# An antibody Fv against ribosomal protein eL20

Our starting design was an antibody Fv, modelled with its binding loops against the strands of the large ribosomal subunit protein eL20 from Methanococcus maripaludis.

Here is the target: MAKIVRIKGEIVGKDEPMVFTKEYNVLKENDALETMYSEIGSKHAVKRANIKVVEISEISVEEIQSPILKKTLEMN

And here is the starting design: VH: QVQLVQSGAEVKKPGASVKVSCKAFGYNFTSYAIHWVRQAPGQGLEWVGYIFGYNGDTRYAQKFQGRVTMTRDTSISTAYMELSRLRSDDTAVYYCARGAPSLVLVLASWGQGTMVTVSS VL: DIQMTQSPSSVSASVGDRVTIACQASQYINNELNWYQQRPGKAPQLLIYKASTLQSGVPSRFSGSGSGTDFTLTINSLQPEDFATYYCQQGLTFPLTFGGGTKLEIK

Predicted starting complex, target first:
């Protein structure tokens, strides 16, 4: 039911472009996208139009790179 | 198993537009961006931009901003690149390519290329 | 934008030779350097990524090395099918940028 979704993309704008990776435990891929837009937009003070997504995929627990997410799933 | 199949060669006059298609097979089209890269005869490779299959977001190289439009149709797993106001130096083979899984800046799968010739 | 400079622009070599191709980035790119092979009339094919990792199906006579700004592609014991043009490409950031290419011709 729930799945691990990895989003890779770039932030474009006034400064040098930045490539990012985000991983989320969600029910649907769109939930991961909306969470990512909100998190990056708030943290980096960037408009949604400047957050470009290049890849979205479902990954296995073994593929998780985020230490916080991996720890959170292990506690359950 | 990833395969990208492009539309056929085009001959255009200066000032016209061209629209090249790239049909994807063997993967979930909405999960990846499709990149476009061109190569003028006897010349090197030049990145044009990408379109993300999921939502249609685009990024264009500055050189093409204002002349290129990338679109996609998820129902047929097809990406399109349209280049307008063609000039003779737009004569090139246009390739579509997809990034390697998790390696979004590594172009692992390429279409066969579409020759676009712009001549008077 | 990160400029990529390749040398030489062309090489003539014989089957069995060892060939080395250089690529230099205009700024530090760590190990984010990819190599492509393009045979005449064909699309480019990924050969090496992350400076030194061979793509699946690539013969072991190909190797890549370097980090930072200076990178090398080496072909040991050149084969007839290796006569092609080789391109480096930085994979650190957008826009993607390529070297000018090195044409490897049969002597």
């Amino acid at each position: 039911m729930a799945k691990i979704v990895r989003i890779k993309g770039e932030i474009v704008g006034k400064d040098e472009p930045m490539v990012f990776t985000k991983e989320y435990n969600v029910l649907k891929e769109n939930d991961a996208l909306e969470t990512m837009y909100s998190e990056i937009g708030s943290k980096h003070a960037v408009k949604r139009a400047n957050i470009k997504v290049v890849e979205i995929s479902e990954i296995s627990v073994e593929e998780i790179q985020s230490p916080i997410l991996k720890k959170t799933l292990e506690m359950n | 198993q990833v395969q990208l199949v492009q539309s056929g060669a085009e001959v255009k006059k200066p000032g016209a537009s061209v629209k090249v298609s790239c049909k994807a097979f063997g993967y979930n089209f909405t999960s990846y961006a499709i990149h476009w890269v061109r190569q003028a005869p006897g010349q090197g490779l030049e990145w044009v931009g990408y379109i993300f299959g999921y939502n249609g977001d685009t990024r264009y190289a500055q050189k093409f901003q204002g002349r290129v439009t990338m679109t996609r149709d998820t129902s047929i797993s097809t990406a399109y690149m349209e280049l307008s106001r063609l000039r003779s130096d737009d004569t090139a083979v246009y390739y579509c390519a997809r990034g390697a899984p998790s390696l979004v800046l590594v172009l692992a799968s390429w279409g066969q290329g579409t020759m676009v010739t712009v001549s008077s | 934008d990160i400029q990529m400079t390749q040398s030489p622009s062309s090489v003539s070599a014989s089957v069995g030779d060892r060939v080395t191709i250089a690529c230099q980035a205009s700024q530090y790119i760590n190990n984010e350097l990819n190599w492509y092979q393009q045979r005449p009339g064909k699309a480019p094919q990924l050969l090496i990524y992350k400076a030194s990792t061979l793509q699946s199906g690539v013969p072991s006579r190909f190797s890549g090395s370097g980090s930072g700004t200076d990178f090398t592609l080496t072909i040991n014991s050149l084969q007839p099918e290796d006569f092609a043009t080789y391109y480096c490409q930085q994979g650190l950031t957008f826009p993607l940028t390529f070297g000018g290419g090195t044409k490897l011709e049969i002597k």

All the structures and binding effects that follow were computed, and it would take experiments to confirm them. Numbering runs sequentially along each chain, with no antibody scheme, and "heavy" and "light" always mean the binder.

Let's walk around the site. In CDR-H1, heavy Ser31 and Ala33 made backbone-to-backbone hydrogen bonds with target Ile56 and Val54 respectively, while heavy Tyr32 rested on target Glu55. In CDR-H2, heavy Phe52 lay along that same strand, heavy Tyr50 and Arg59 held target Glu10, and heavy Tyr54 reached Leu33 on a target helix. Heavy Ser102 and Val104 in CDR-H3 met target Lys8 and Glu55, and light Phe94 in CDR-L3 covered target Glu10 and Val54.

Each trial was built on, and compared with, the best design so far, which I'll call the reference.

## The heavy chain along the target's strands

We begin in CDR-H2. With heavy tyrosine 50 to glutamine, predicted binding weakened sharply. The tyrosine had hydrogen-bonded to target Glu10 and packed against both that residue and target Val54. Glutamine can also donate a hydrogen bond, so the ring's shape and reach may have been what was missing. The variant could not be placed reliably, which leaves us only the old contacts to reason from.

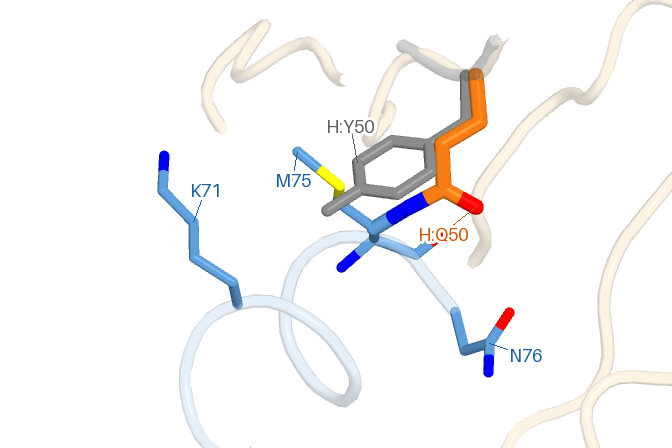
Heavy tyrosine 50 to glutamine, with the old binder overlaid on the new pose, the old side chain in gray, the new in orange, and target Lys71, Met75 and Asn76 in blue. Each close-up shows one of several predicted models, with close polar atoms joined by dashes; some don't hold up in repeat predictions, and the text doesn't count them.

The complex with the binder bearing heavy tyrosine 32 to histidine was likely far looser than with the reference. The tyrosine had lain against target Glu55, and the mutant had no dependable binding mode. Histidine is aromatic too, but its smaller, more polar ring probably covered that surface less well.

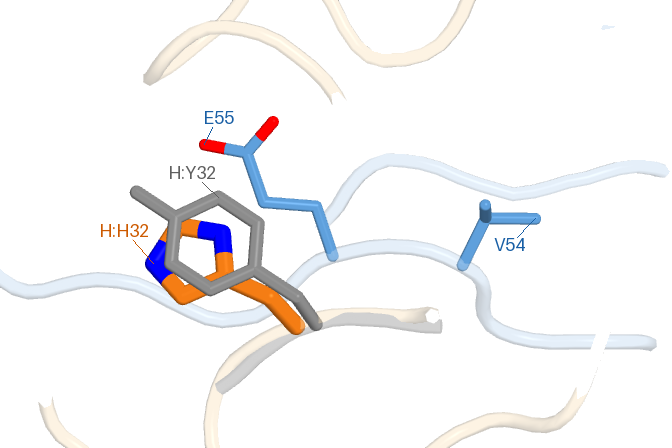
Heavy tyrosine 32 to histidine, beside target Val54 and Glu55.

Next, three mutations were made to the heavy chain: serine 31 to lysine, phenylalanine 52 to arginine and threonine 58 to glutamine. The predicted outcome was a steep decline. The serine had bonded to the backbone of target Ile56, the threonine's backbone to target Lys52, and the phenylalanine had spanned target Val53 through Ile56. Putting a charge on that largely nonpolar stretch is a plausible cost, but the new pose was uncertain and no mutation was isolated.

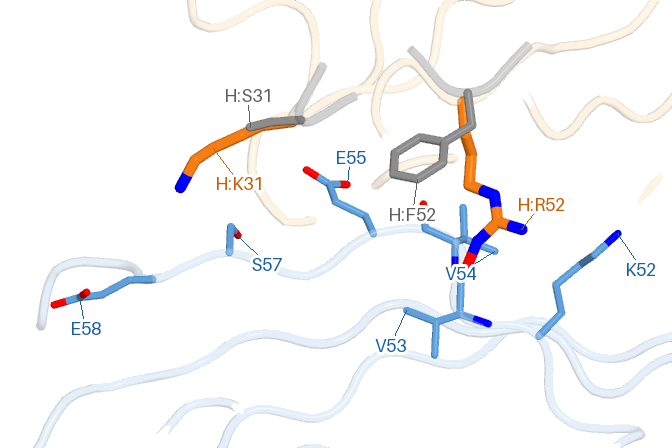
Heavy phenylalanine 52 to arginine and serine 31 to lysine, with the old binder overlaid on the new pose, near target Lys52 through Glu55, Ser57 and Glu58.

## CDR-H3 and target Glu55

With heavy serine 102 to glycine, predicted binding improved, and this variant became the reference. The serine had hydrogen-bonded to target Arg6 and, through its backbone, to target Lys8 and Glu55. Glycine kept only the bond to Glu55, so the local contacts don't explain the gain. Elsewhere, heavy Asp57 picked up a hydrogen bond to the backbone of target Val53. Perhaps a more flexible loop let the binder settle differently.

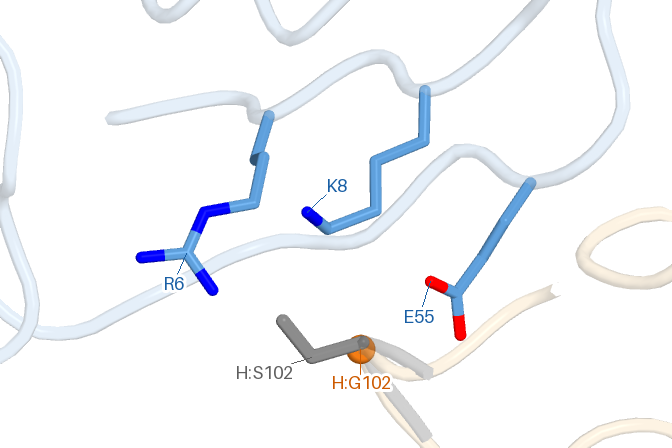
Heavy serine 102 to glycine, with target Arg6, Lys8 and Glu55.

## Around target Glu10 and Val54

When the heavy chain carried alanine 33 to leucine, aspartate 57 to valine and arginine 59 to glutamate, the complex was likely much looser than with the reference. The alanine had sat against target Val54, the aspartate had engaged target Lys52 and Val53, and the arginine had formed a salt bridge with target Glu10. No trustworthy pose emerged. Facing Glu10 with another negative charge looks unfavorable, although crowding by leucine or losing the aspartate's hydrogen bond could also have contributed.

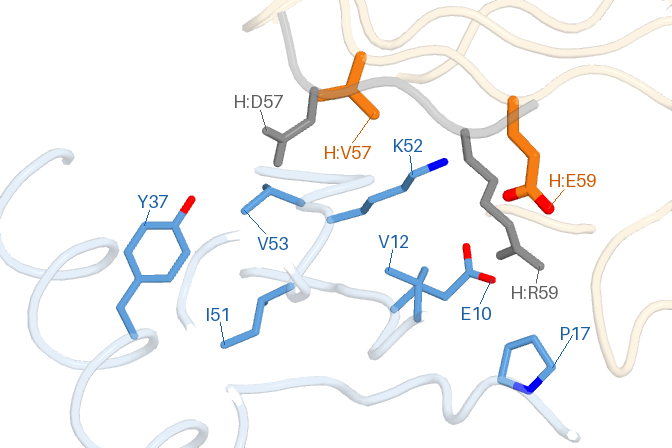
Heavy arginine 59 to glutamate and aspartate 57 to valine, among target residues including Glu10, Val12, Lys52 and Val53.

Then a mutation was made in CDR-L3: light phenylalanine 94 to tyrosine. The computed result was a large drop in binding. The phenylalanine had packed against target Glu10 and Val54, and the tyrosine variant found no convincing placement. Notice that the only difference is a hydroxyl. There may have been no room for it, or no partner to repay the cost of burying it.

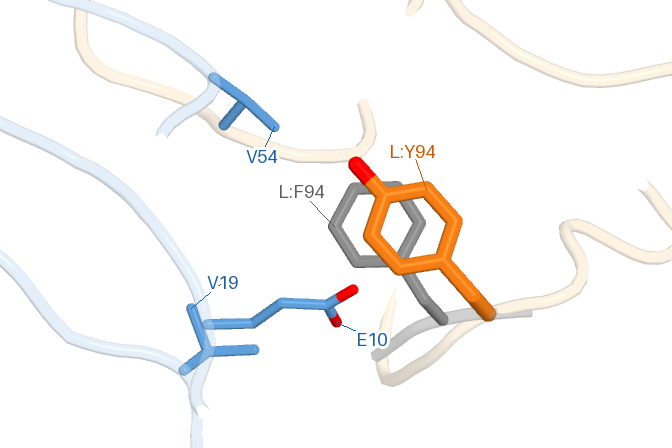
Light phenylalanine 94 to tyrosine, with target Glu10, Val19 and Val54.

With heavy tyrosine 50 to aspartate, binding was predicted to weaken greatly. The ring that had touched target Glu10 and Val54 was gone, along with its hydroxyl, and the pose became unreliable. Repulsion from Glu10 may have added to the trouble, but neutral glutamine had also fared badly, so losing the tyrosine is the simpler reading.

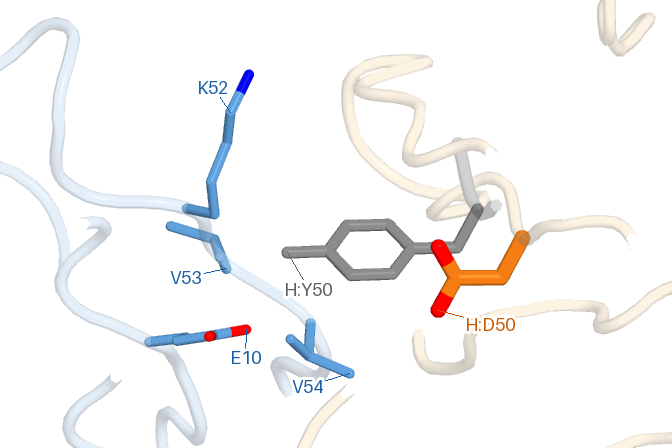
Heavy tyrosine 50 to aspartate, with target Glu10, Lys52, Val53 and Val54.

## CDR-H1 between strand and helix

The complex formed with heavy serine 31 to tyrosine was likely slightly tighter than with the reference. The backbone pairing with target Ile56 survived, while the tyrosine packed against target Glu29, Ile56 and Ser57 and hydrogen-bonded to Glu29 on the helix. That longer reach plausibly supplied the small gain. The reference now carried heavy Tyr31 and Gly102.

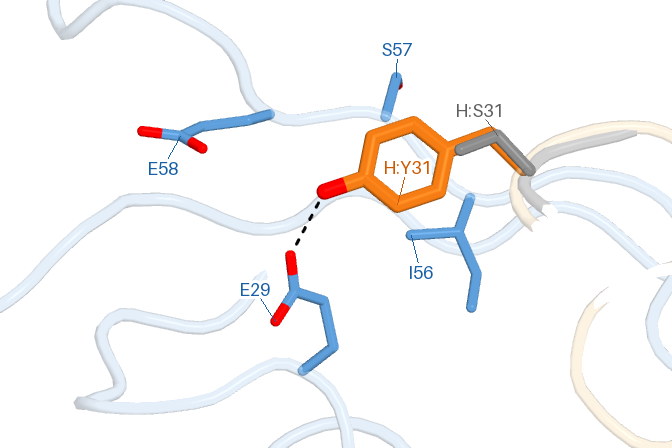
Heavy serine 31 to tyrosine, with target Glu29, Ile56, Ser57 and Glu58.

Next door, the mutation was heavy tyrosine 32 to asparagine. The modelled outcome was a severe decline. Packing against target Glu55 gave way to a hydrogen bond with it, and light Gln27 gained a hydrogen bond to target Glu16. Meanwhile, heavy Tyr31 lost its packing with target Ser57, as did heavy Asp57 with target Lys52. Taken with the histidine result, this suggests that polar contacts could not replace the broad tyrosine ring.

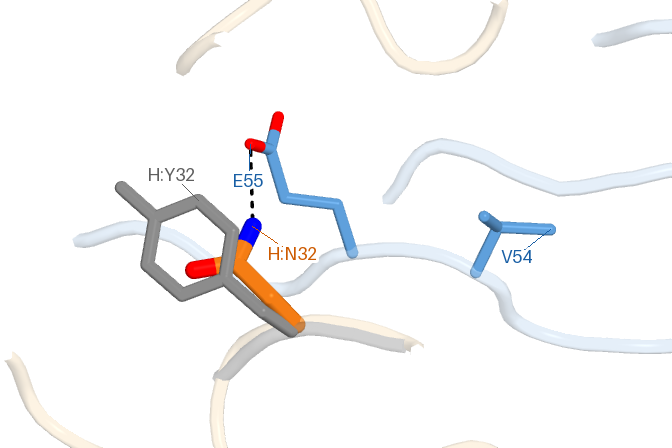
Heavy tyrosine 32 to asparagine, beside target Val54 and Glu55.

## Across CDR-H2

With heavy tyrosine 50 to tryptophan, predicted binding fell steeply. There was no credible pose to compare with the old contacts at target Glu10 and Val54. Tryptophan offers a ring, but it is bulkier and holds its hydrogen-bond donor elsewhere. After glutamine, aspartate and tryptophan, I'd infer that this site depended on tyrosine's particular geometry.

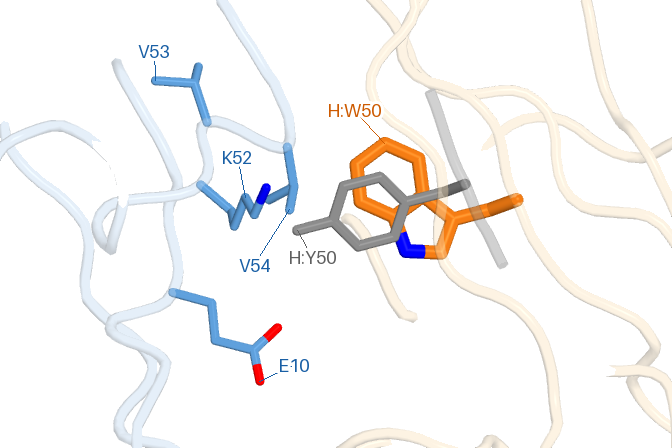
Heavy tyrosine 50 to tryptophan, with target Glu10, Lys52, Val53 and Val54.

The binder bearing heavy asparagine 55 to tryptophan likely formed a looser complex than the reference did. A hydrogen bond to target Tyr37 was exchanged for packing against target Leu33 and Tyr37. Its neighbor, heavy Tyr54, gained a hydrogen bond to target Asn30 but lost its packing with target Ile56, and heavy Tyr31 came off target Ser57. The large ring may have bought contact with the helix at the strand's expense.

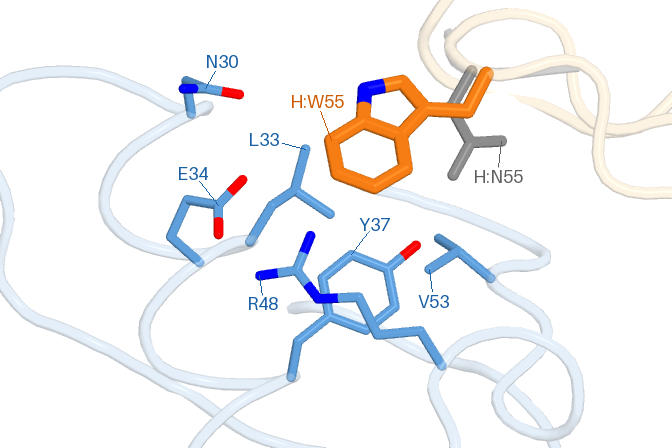
Heavy asparagine 55 to tryptophan, among target residues including Asn30, Leu33, Glu34 and Tyr37.

Farther along came heavy threonine 58 to glutamate. The predicted outcome was essentially no change, and the reference kept its threonine. The backbone hydrogen bond to target Lys52 disappeared, and the glutamate only grazed that lysine. Apparently the bond counted for little, and having opposite charges nearby was not enough to make a salt bridge.

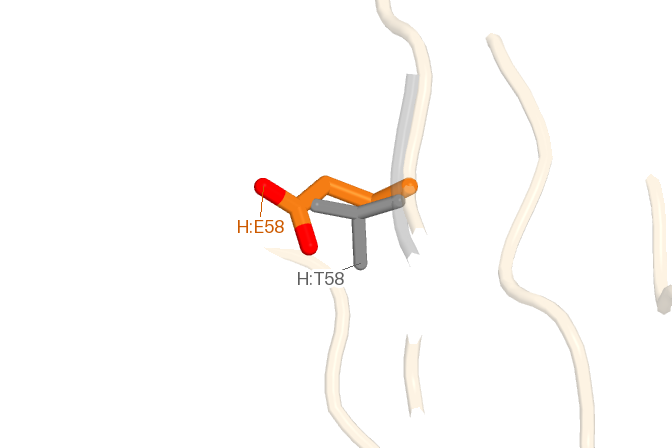
Heavy threonine 58 to glutamate, with no target residue near enough to be drawn.

With heavy phenylalanine 52 to methionine, alanine 100 to leucine and glycine 102 to serine, computed binding weakened. Methionine covered the same stretch, target Val53 through Ile56. Leucine, like alanine, scarcely reached target Glu55, and serine recovered the bonds to target Arg6 and Lys8.

Around them, light Thr93 and Phe94 gained packing with target Pro17 and Val19 respectively, and heavy Tyr54 bonded to target Asn30. However, heavy Tyr31 let go of target Glu29, and heavy Asn55 lost its bond to target Tyr37. Those helix contacts may have outweighed the gains, but we can't assign the decline to any one mutation.

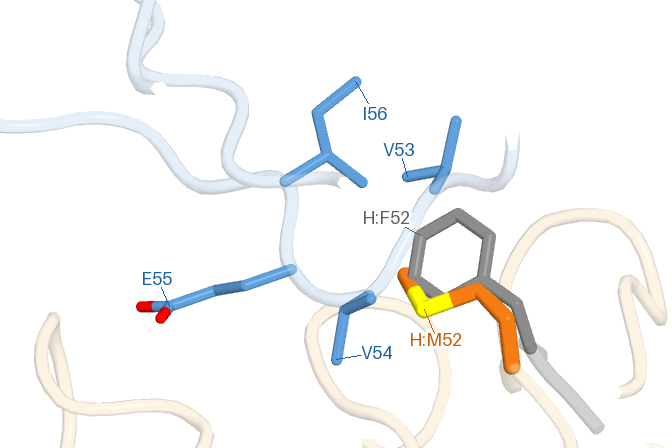
Heavy phenylalanine 52 to methionine, along target Val53, Val54, Glu55 and Ile56.

## Side chains facing target Val54

The complex with heavy alanine 33 to methionine was likely far looser than with the reference. The alanine had both touched target Val54 and paired with its backbone, an arrangement that brings the chains close together. A long side chain probably prevented that approach, though the mutant's placement was too doubtful to show it. The earlier trial that included leucine here fits the same idea.

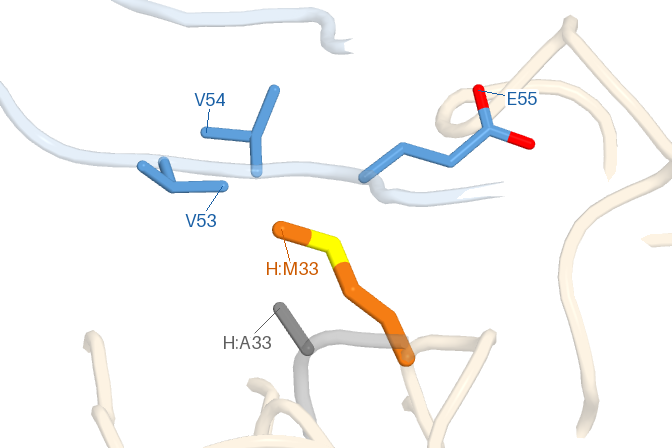
Heavy alanine 33 to methionine, with target Val53, Val54 and Glu55.

A mutation was then made in CDR-H3: heavy valine 104 to tryptophan. The outcome was a large predicted loss of binding. The valine had nestled among target Lys8, Val54 and Glu55, and the variant yielded no reliable structure of the complex. Lysine and glutamate have nonpolar stems that a compact side chain can lean on, and tryptophan presumably overfilled the space.

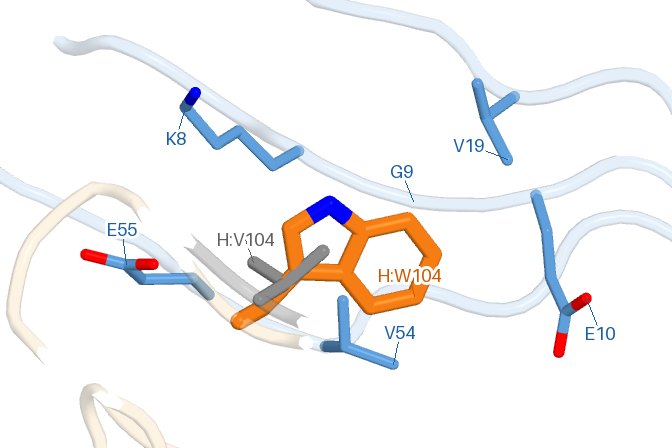
Heavy valine 104 to tryptophan, among target residues including Lys8, Glu10, Val54 and Glu55.

## The helix at target Glu29

With heavy tyrosine 54 to lysine, modelled binding weakened. The tyrosine had packed against target Leu33 and Ile56. Lysine kept Leu33 and made a salt bridge with target Glu29, but gave up Ile56. Heavy Tyr31 also lost its packing with target Ser57, while heavy Gly102 gained a backbone bond to target Lys8. The new polar contacts seemingly did not repay the lost packing and the cost of a charge beside a leucine.

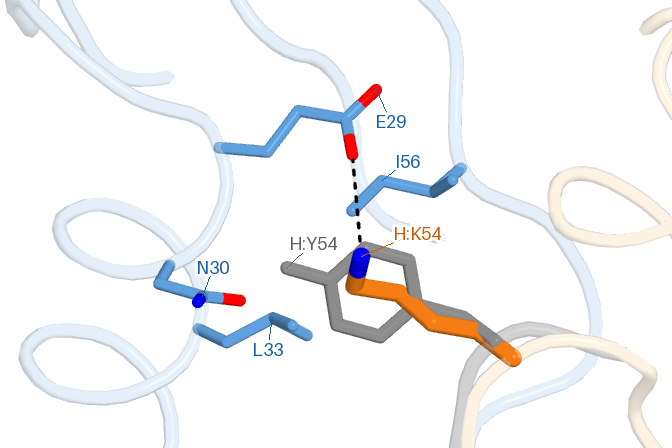
Heavy tyrosine 54 to lysine, with target Glu29, Asn30, Leu33 and Ile56.

When the heavy chain bore tyrosine 31 to arginine, tyrosine 54 to leucine and glycine 102 to serine, the complex was likely tighter than with the reference, and all three mutations were carried forward. Arginine replaced the hydrogen bond to target Glu29 with a salt bridge, keeping the packing and backbone pairing at target Ile56. Leucine only brushed target Glu29, Leu33 and Ile56. Serine restored the bonds to target Arg6 and Lys8, and light Phe94 gained contact with target Val19.

The salt bridge is an appealing explanation, but arginine was never tested alone. Remember also that glycine had outperformed serine at heavy position 102 earlier, so we can't say whether serine's return helped.

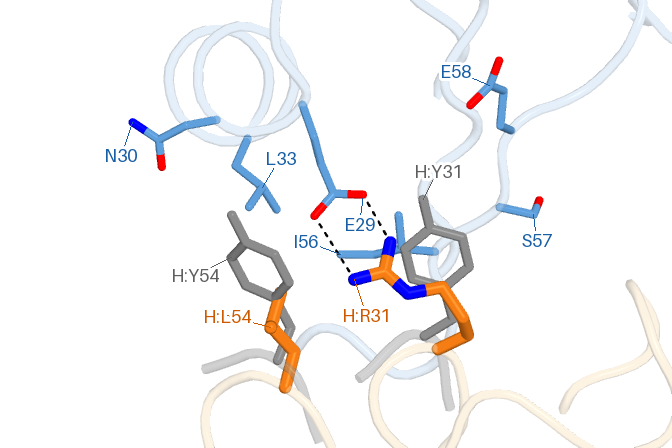
Heavy tyrosine 31 to arginine and tyrosine 54 to leucine, among target residues including Glu29, Leu33 and Ile56.

## The polar flank of CDR-H2

Three adjacent mutations were made to the heavy chain: aspartate 57 to arginine, threonine 58 to tryptophan and arginine 59 to lysine. The predicted outcome was a sharp decline. The aspartate had lain against target Lys52 and bonded to the backbone of target Val53, while the threonine by now hardly met the target. The original arginine had paired with target Glu10 and touched target Val12. Reversing a charge beside Lys52, adding bulk or shortening the reach to Glu10 could each have hurt, and the uncertain pose could not separate them.

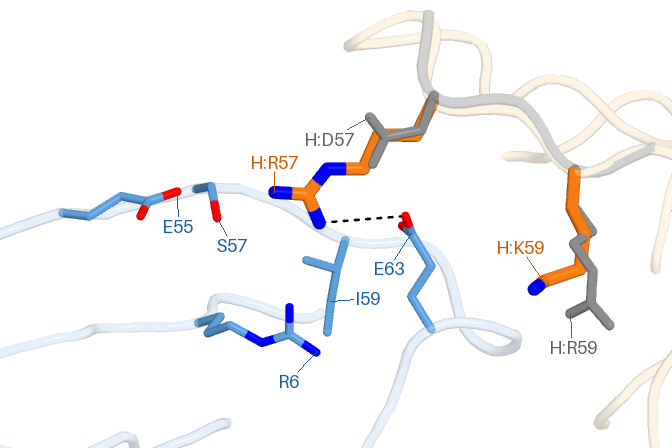
Heavy aspartate 57 to arginine and arginine 59 to lysine, with the old binder overlaid on the new pose, near target Arg6, Glu55, Ser57, Ile59 and Glu63.

## The whole interface

The best design overall was this one: VH: QVQLVQSGAEVKKPGASVKVSCKAFGYNFTRYAIHWVRQAPGQGLEWVGYIFGLNGDTRYAQKFQGRVTMTRDTSISTAYMELSRLRSDDTAVYYCARGAPSLVLVLASWGQGTMVTVSS VL: DIQMTQSPSSVSASVGDRVTIACQASQYINNELNWYQQRPGKAPQLLIYKASTLQSGVPSRFSGSGSGTDFTLTINSLQPEDFATYYCQQGLTFPLTFGGGTKLEIK

It differed from the start by heavy serine 31 to arginine and heavy tyrosine 54 to leucine, since heavy position 102 had returned to serine. It was predicted to bind far better than the start, and its interface was modelled with confidence.

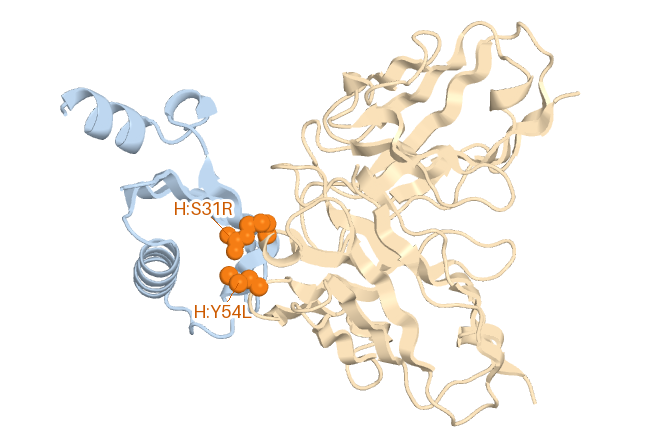
The whole final complex, with the target in pale blue, the binder in pale orange and the side chains that differ from the start as orange spheres.

So what did this target want? The predictions favored close backbone pairing between CDR-H1 and target Val54 and Ile56, surrounded by well-fitted rings: tyrosine at heavy 32 and 50, and phenylalanine at light 94. They favored compact side chains facing target Val54, with alanine at heavy 33 and valine at heavy 104. Heavy Phe52, Asp57 and Arg59 also looked worth keeping, for packing, a hydrogen bond and a salt bridge respectively, although they were only changed in combinations.

At heavy 31, the predictions favored a longer side chain able to bond with target Glu29: tyrosine, or arginine in the company of heavy Leu54 and Ser102. Heavy 102 accommodated glycine or serine, and heavy 58 tolerated glutamate. They argued against bulk at heavy 33, 55 and 104, lysine at heavy 54, and even conservative swaps of the rings at heavy 32, heavy 50 and light 94. On this surface, a new hydrogen bond or salt bridge looked most promising when the packing along the strand stayed in place.